# Side-chain replacements in an antibody Fv against a Marinobacter DUF7673 domain-containing protein

Target sequence: MAARLAAQRMFIETELPVIRQRGQAALFRLLPVALSDTGQSSVVARFLLGLYNGKRFPMDMTELRRLDRALLVDCLAVLEMDHQPEMEIHLYVENGGTLFEELADRFQ

Starting Fv sequence: VH: QVQLQESGPGLVKPSETLSLTCTVSGGSISGSRYYWTWIRQSPGKGLEWIGHIFNFRITLYNPSLKSRLTISIDTSKTQFSLKLSSVTAADTAIYYCVRATVRFYLDIWGQGTMVTVSS VL: DIQMTQSPSSLSASVGDRVTITCQASQDVYHRLNWYQQKPGKAPKLLIYDATKLHTGVPSRFSGSGSGTDFTFTISSLQPEDIATYFCQHSLGLPLAFGGGTKVEIK

The site is largely helical. The heavy chain initially covers target F28, L31 and P32, while the light chain meets target V18, Q21, R22, A25 and D74. Both touch target R29. Fv residues are labelled heavy or light and numbered sequentially along each chain.

Every structure and every gain, loss or tie described here is computed, not measured. Each variant is compared with the parent sequence, the best design up to that point.

## 1. Heavy R103Q

With heavy R103Q, the Fv is predicted to be an essentially unchanged partner for the target. The CDR-H3 arginine forms a salt bridge with target D68, whereas glutamine only grazes target R29 and D74. The bridge appears dispensable, but the parent stands.

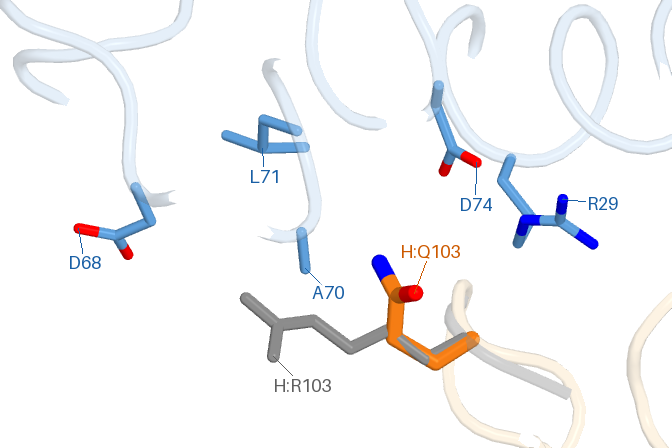
Heavy R103Q near target R29, D68 and D74, with the old side chain gray, the new one orange and target residues blue. Each close-up shows one of several predicted models, with close polar atoms joined by dashes; the text goes by what most predictions agree on, which may be fewer bonds.

## 2. Heavy S32L

For heavy S32L, the computed verdict is inconsequential. This CDR-H1 position trades contact with target S36 for contact with L35, and the added hydrophobic bulk brings no evident benefit.

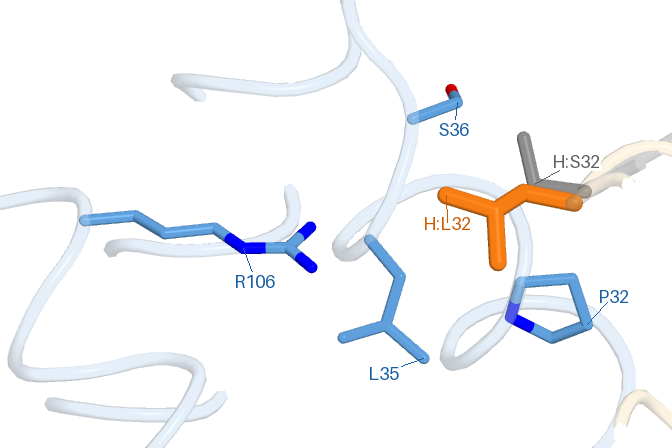
Heavy S32L near target P32, L35 and S36.

## 3. Heavy F54T

Predicted binding by the heavy F54T variant falls far behind the parent's. In CDR-H2, the phenyl ring rests against target P32, a favorable aromatic–proline pairing that threonine cannot reproduce. The variant has no reliable docking arrangement.

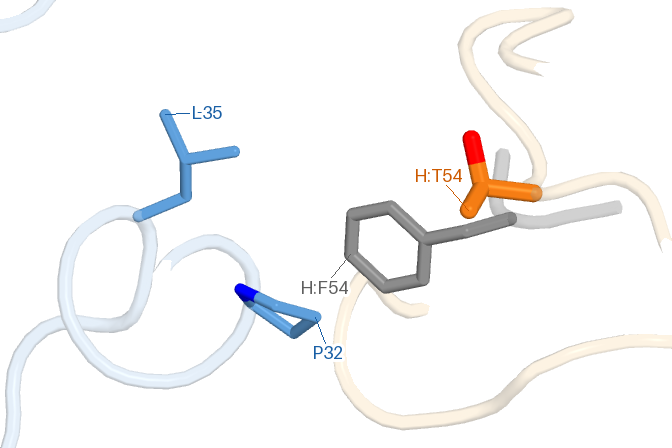
Heavy F54T overlaid on the parent pose, with target P32 and L35.

## 4. Light L92Y

The model estimates that light L92Y diminishes binding. Both CDR-L3 residues lie against target R22 and hydrogen-bond through their backbone to R29. The contacts therefore do not explain the loss, although a rigid ring may fit less well than leucine.

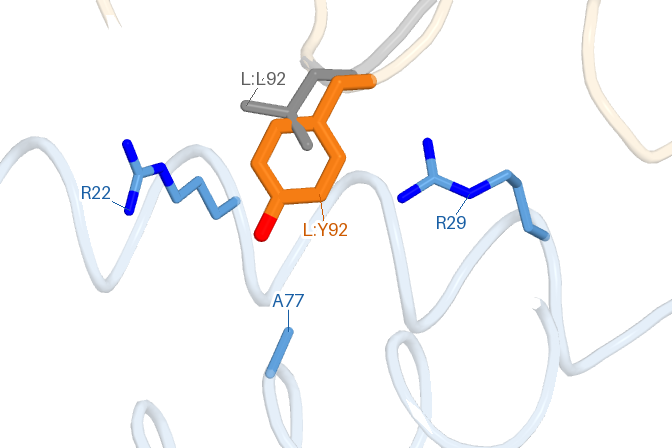
Light L92Y near target R22 and R29.

## 5. Heavy F54L + L60F

When heavy F54L + L60F is introduced, predicted binding declines sharply. The pair removes the ring over target P32 and enlarges the CDR-H2 side chain touching target F28. No dependable pose emerges, and the two effects cannot be separated.

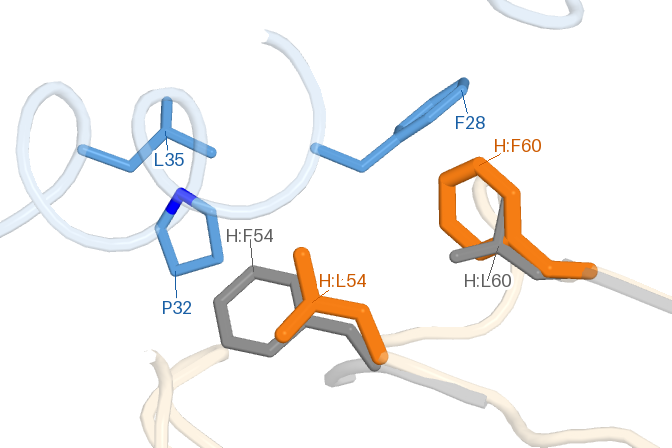
Heavy F54L + L60F overlaid on the parent pose, with target F28, P32 and L35.

## 6. Heavy Y35F + R57G

Heavy Y35F + R57G is expected to make a much looser partner. Phenylalanine lacks the hydroxyl that bonds to the target F28 backbone, and glycine can neither pack against target L99 nor pair with E102. Placement becomes uncertain, and either replacement could contribute.

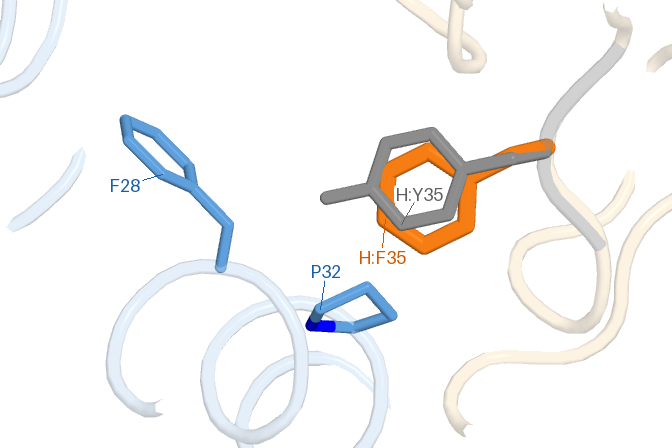
Heavy Y35F overlaid on the parent pose, with target F28 and P32.

## 7. Light L92F

The computed verdict on light L92F is strongly detrimental. Leucine contacts target R22 and R29, but the phenylalanine variant cannot be placed with confidence. Together with light L92Y, this suggests that the position accommodates aromatic rings poorly.

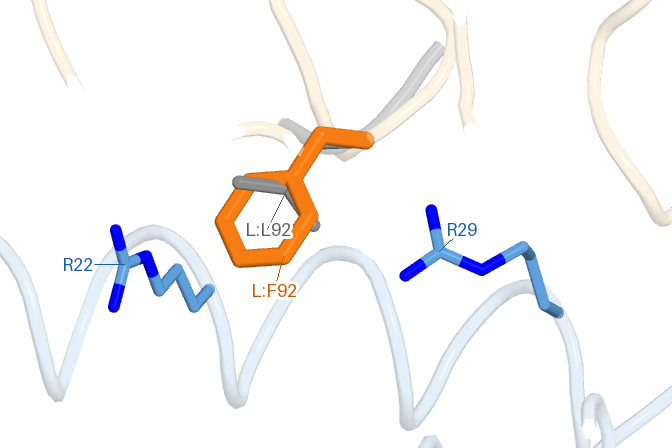
Light L92F overlaid on the parent pose, with target R22 and R29.

## 8. Light H31F

Predicted binding by the light H31F variant surpasses the parent's. The CDR-L1 histidine has no persistent target contact, whereas phenylalanine settles against target A70, probably burying additional nonpolar surface. This variant becomes the parent.

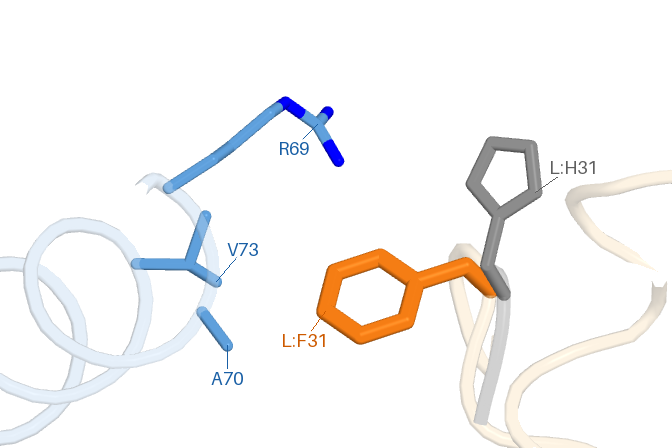
Light H31F near target R69, A70 and V73.

## 9. Heavy I58V

By the model's estimate, heavy I58V weakens binding. The CDR-H2 isoleucine spans target F28 and L31, while valine, one carbon smaller, reaches only F28. This hydrophobic patch appears to need the longer side chain.

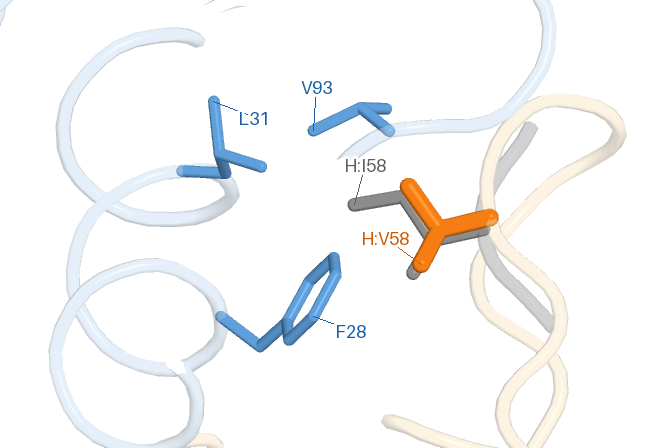
Heavy I58V near target F28 and L31.

## 10. Heavy S32L

When heavy S32L enters the updated parent, predicted binding holds steady. Leucine simply takes over serine's contact with target S36 and is not retained.

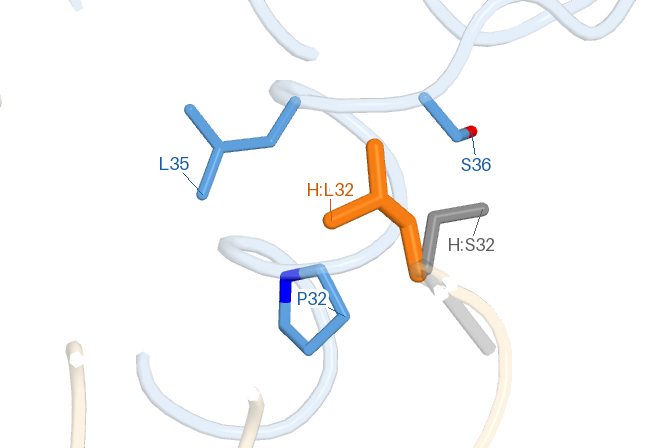
Heavy S32L beside target P32, L35 and S36.

## 11. Heavy R33G + Y35L + F104V

With heavy R33G + Y35L + F104V, the target is predicted to find a far looser partner. Glycine gives up a marginal contact with target T38. Leucine still meets target P32 but loses the hydrogen bond to F28, and valine abandons the ring's packing against target F28 and R29.

The pose shifts: heavy S32 and N55 engage target L35, and heavy I58 leaves target F28 and L31 for L99. Losing two central rings is a plausible cause, although no replacement is isolated.

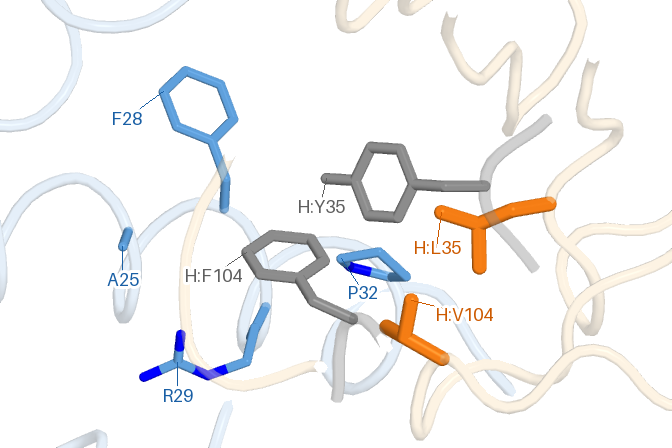
Heavy Y35L + F104V near target A25, F28, R29 and P32.

## 12. Light P95S

Light P95S is computed to be detrimental. Proline only brushes target Q21, serine makes no lasting contact, and light L94 newly touches target F28. These small changes explain little; proline may instead hold CDR-L3 in shape.

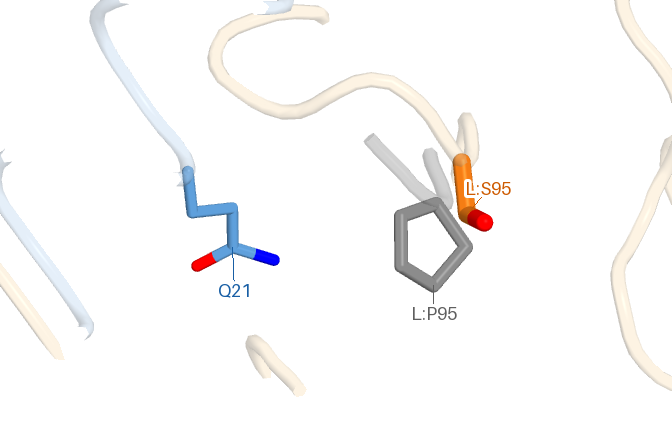
Light P95S near target Q21.

## 13. Heavy R103Q + F104W

Modelled binding by the heavy R103Q + F104W variant exceeds the parent's. Glutamine surrenders the salt bridge to target D68, while the larger indole keeps target F28 and R29 and extends to A25. Because heavy R103Q alone is neutral in an earlier parent, tryptophan is the likelier source of the gain. Both replacements are carried forward.

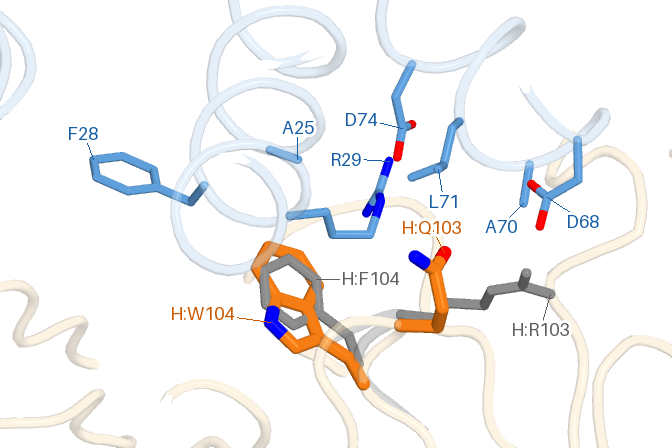
Heavy R103Q + F104W near target A25, F28, R29 and D68.

## 14. Light F31Y + S91R

The model estimates that light F31Y + S91R greatly diminishes binding. Phenylalanine packs against target R69 and A70, whereas tyrosine only skims A70. Arginine keeps the backbone hydrogen bond to target R29 but places a positive charge beside it, and light R32 loses its packing there. Both repulsion and poorer packing may contribute.

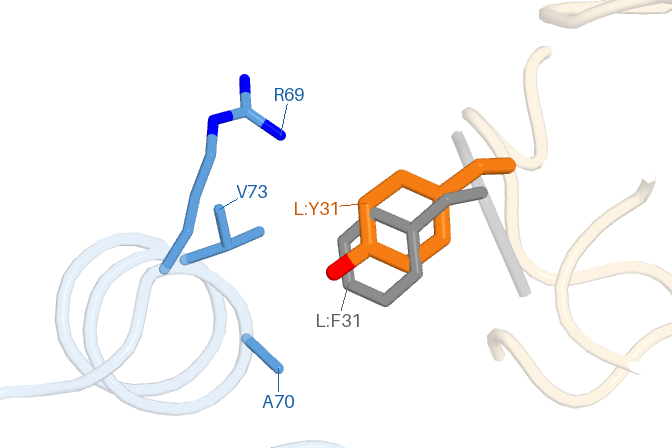
Light F31Y near target R69, A70 and V73.

## 15. Heavy Y35M + L60Y

When heavy Y35M + L60Y is introduced, predicted binding declines. Methionine retains contact with target P32, and the hydrogen bond to the target F28 backbone passes to the new tyrosine. However, heavy I58 moves from target F28 to P32, and light L92 loses target R22. New contacts from heavy S32 and light Y30 apparently do not compensate.

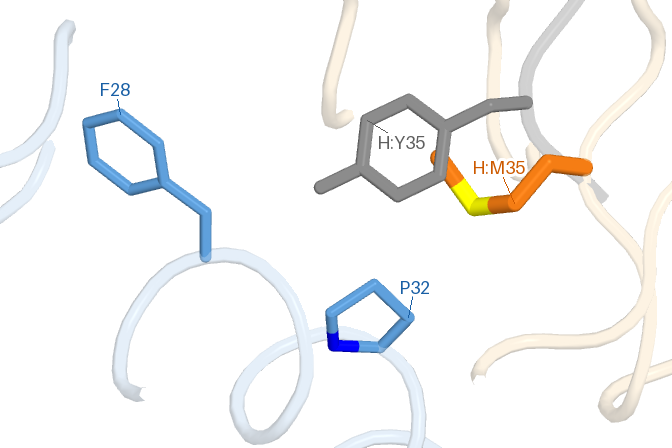
Heavy Y35M near target F28 and P32.

## 16. Heavy S32L

In this parent, heavy S32L is again expected to leave the partnership unchanged. Leucine exchanges serine's glancing contacts with target P32, L35 and S36 for firmer packing on S36, without evident benefit.

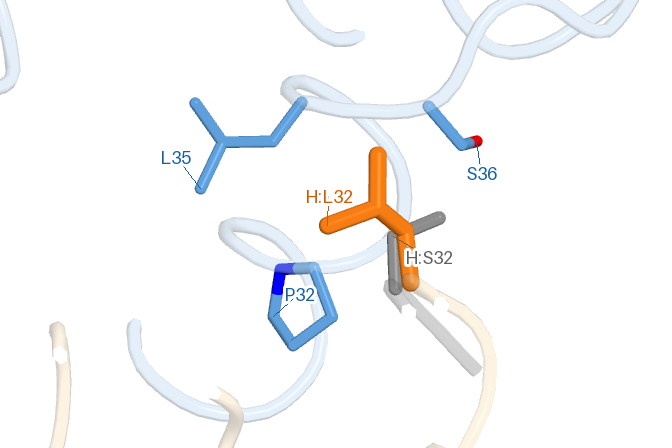
Heavy S32L alongside target P32, L35 and S36.

## 17. Heavy Y35F + R57T + V102T

The computed effect of heavy Y35F + R57T + V102T is inconsequential, and the parent stands. Phenylalanine keeps target P32 but loses the hydrogen bond to F28. Heavy T57 keeps target L99 without the E102 salt bridge, and heavy T102 keeps target V33 but not P32. Both polar links thus seem dispensable here, which casts suspicion on glycine in variant 6, although the backgrounds differ.

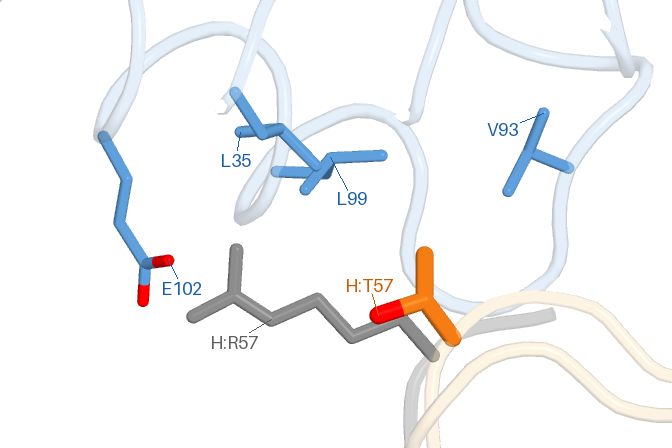
Heavy R57T near target L99 and E102.

## 18. Heavy F54Y + F56N + light G93V

Predicted binding by the heavy F54Y + F56N + light G93V variant surpasses the parent's. Tyrosine preserves ring packing against target P32 and L35, and heavy position 56 has no stable target contact before or after. In CDR-L3, glycine hardly reaches target A25 and R29, whereas valine nestles against Q21, R22 and A25. That added packing is a plausible explanation, but the replacements are untested separately. All three are retained.

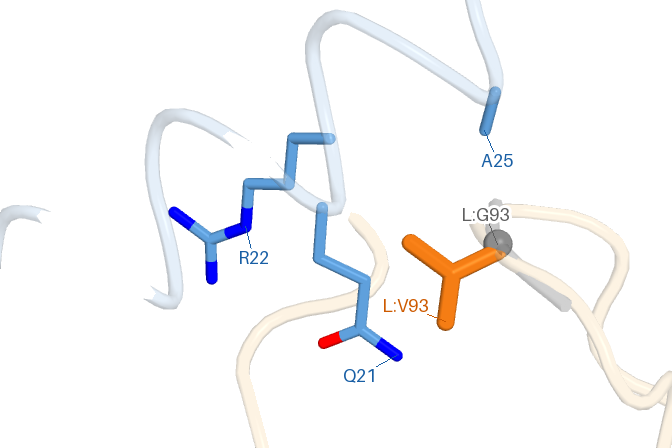
Light G93V near target Q21, R22 and A25.

## Final design and target preferences

Variant 18 is the best overall, with a confidently modelled interface and predicted binding far above the starting design's. It carries heavy F54Y + F56N + R103Q + F104W and light H31F + G93V.

Final Fv sequence: VH: QVQLQESGPGLVKPSETLSLTCTVSGGSISGSRYYWTWIRQSPGKGLEWIGHIYNNRITLYNPSLKSRLTISIDTSKTQFSLKLSSVTAADTAIYYCVRATVQWYLDIWGQGTMVTVSS VL: DIQMTQSPSSLSASVGDRVTITCQASQDVYFRLNWYQQKPGKAPKLLIYDATKLHTGVPSRFSGSGSGTDFTFTISSLQPEDIATYFCQHSLVLPLAFGGGTKVEIK

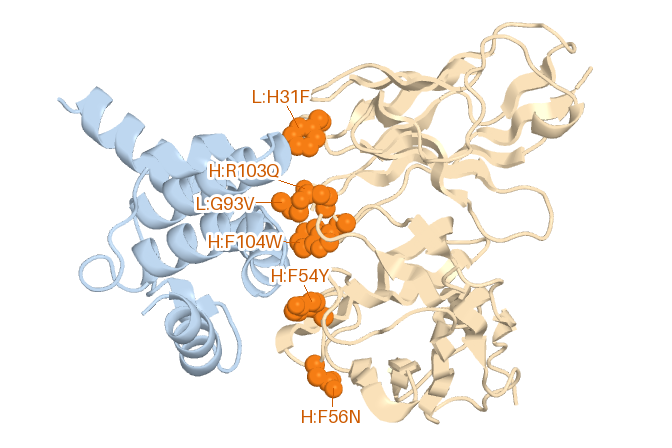
The final complex, with the target pale blue, the binder pale orange and side chains that differ from the start as orange spheres.

The predictions favor close nonpolar packing along the target helix bearing A25, F28 and P32. Aromatic rings suit heavy 35 and 54 around target P32, and tryptophan suits heavy 104 over target A25, F28 and R29. Isoleucine at heavy 58 and leucine at heavy 60 complete the cover of target F28. On the light chain, the favored residues are F31 against target R69, A70 and V73, L92 and V93 beside target R22, and P95 within CDR-L3. Backbone hydrogen bonds from light S91 and L92 to target R29 persist, as does the light R32 salt bridge to target D74.

The salt bridges to target D68 and E102 appear less important, and leucine at heavy 32 adds nothing evident. The predictions argue against shrinking heavy 54 or 58, placing rings at light 92 and replacing light P95 with serine. Less certainly, because the evidence comes from combined replacements, they also disfavor nonaromatic residues at heavy 35 or 104, glycine at heavy 57 and extra positive charge beside target R29.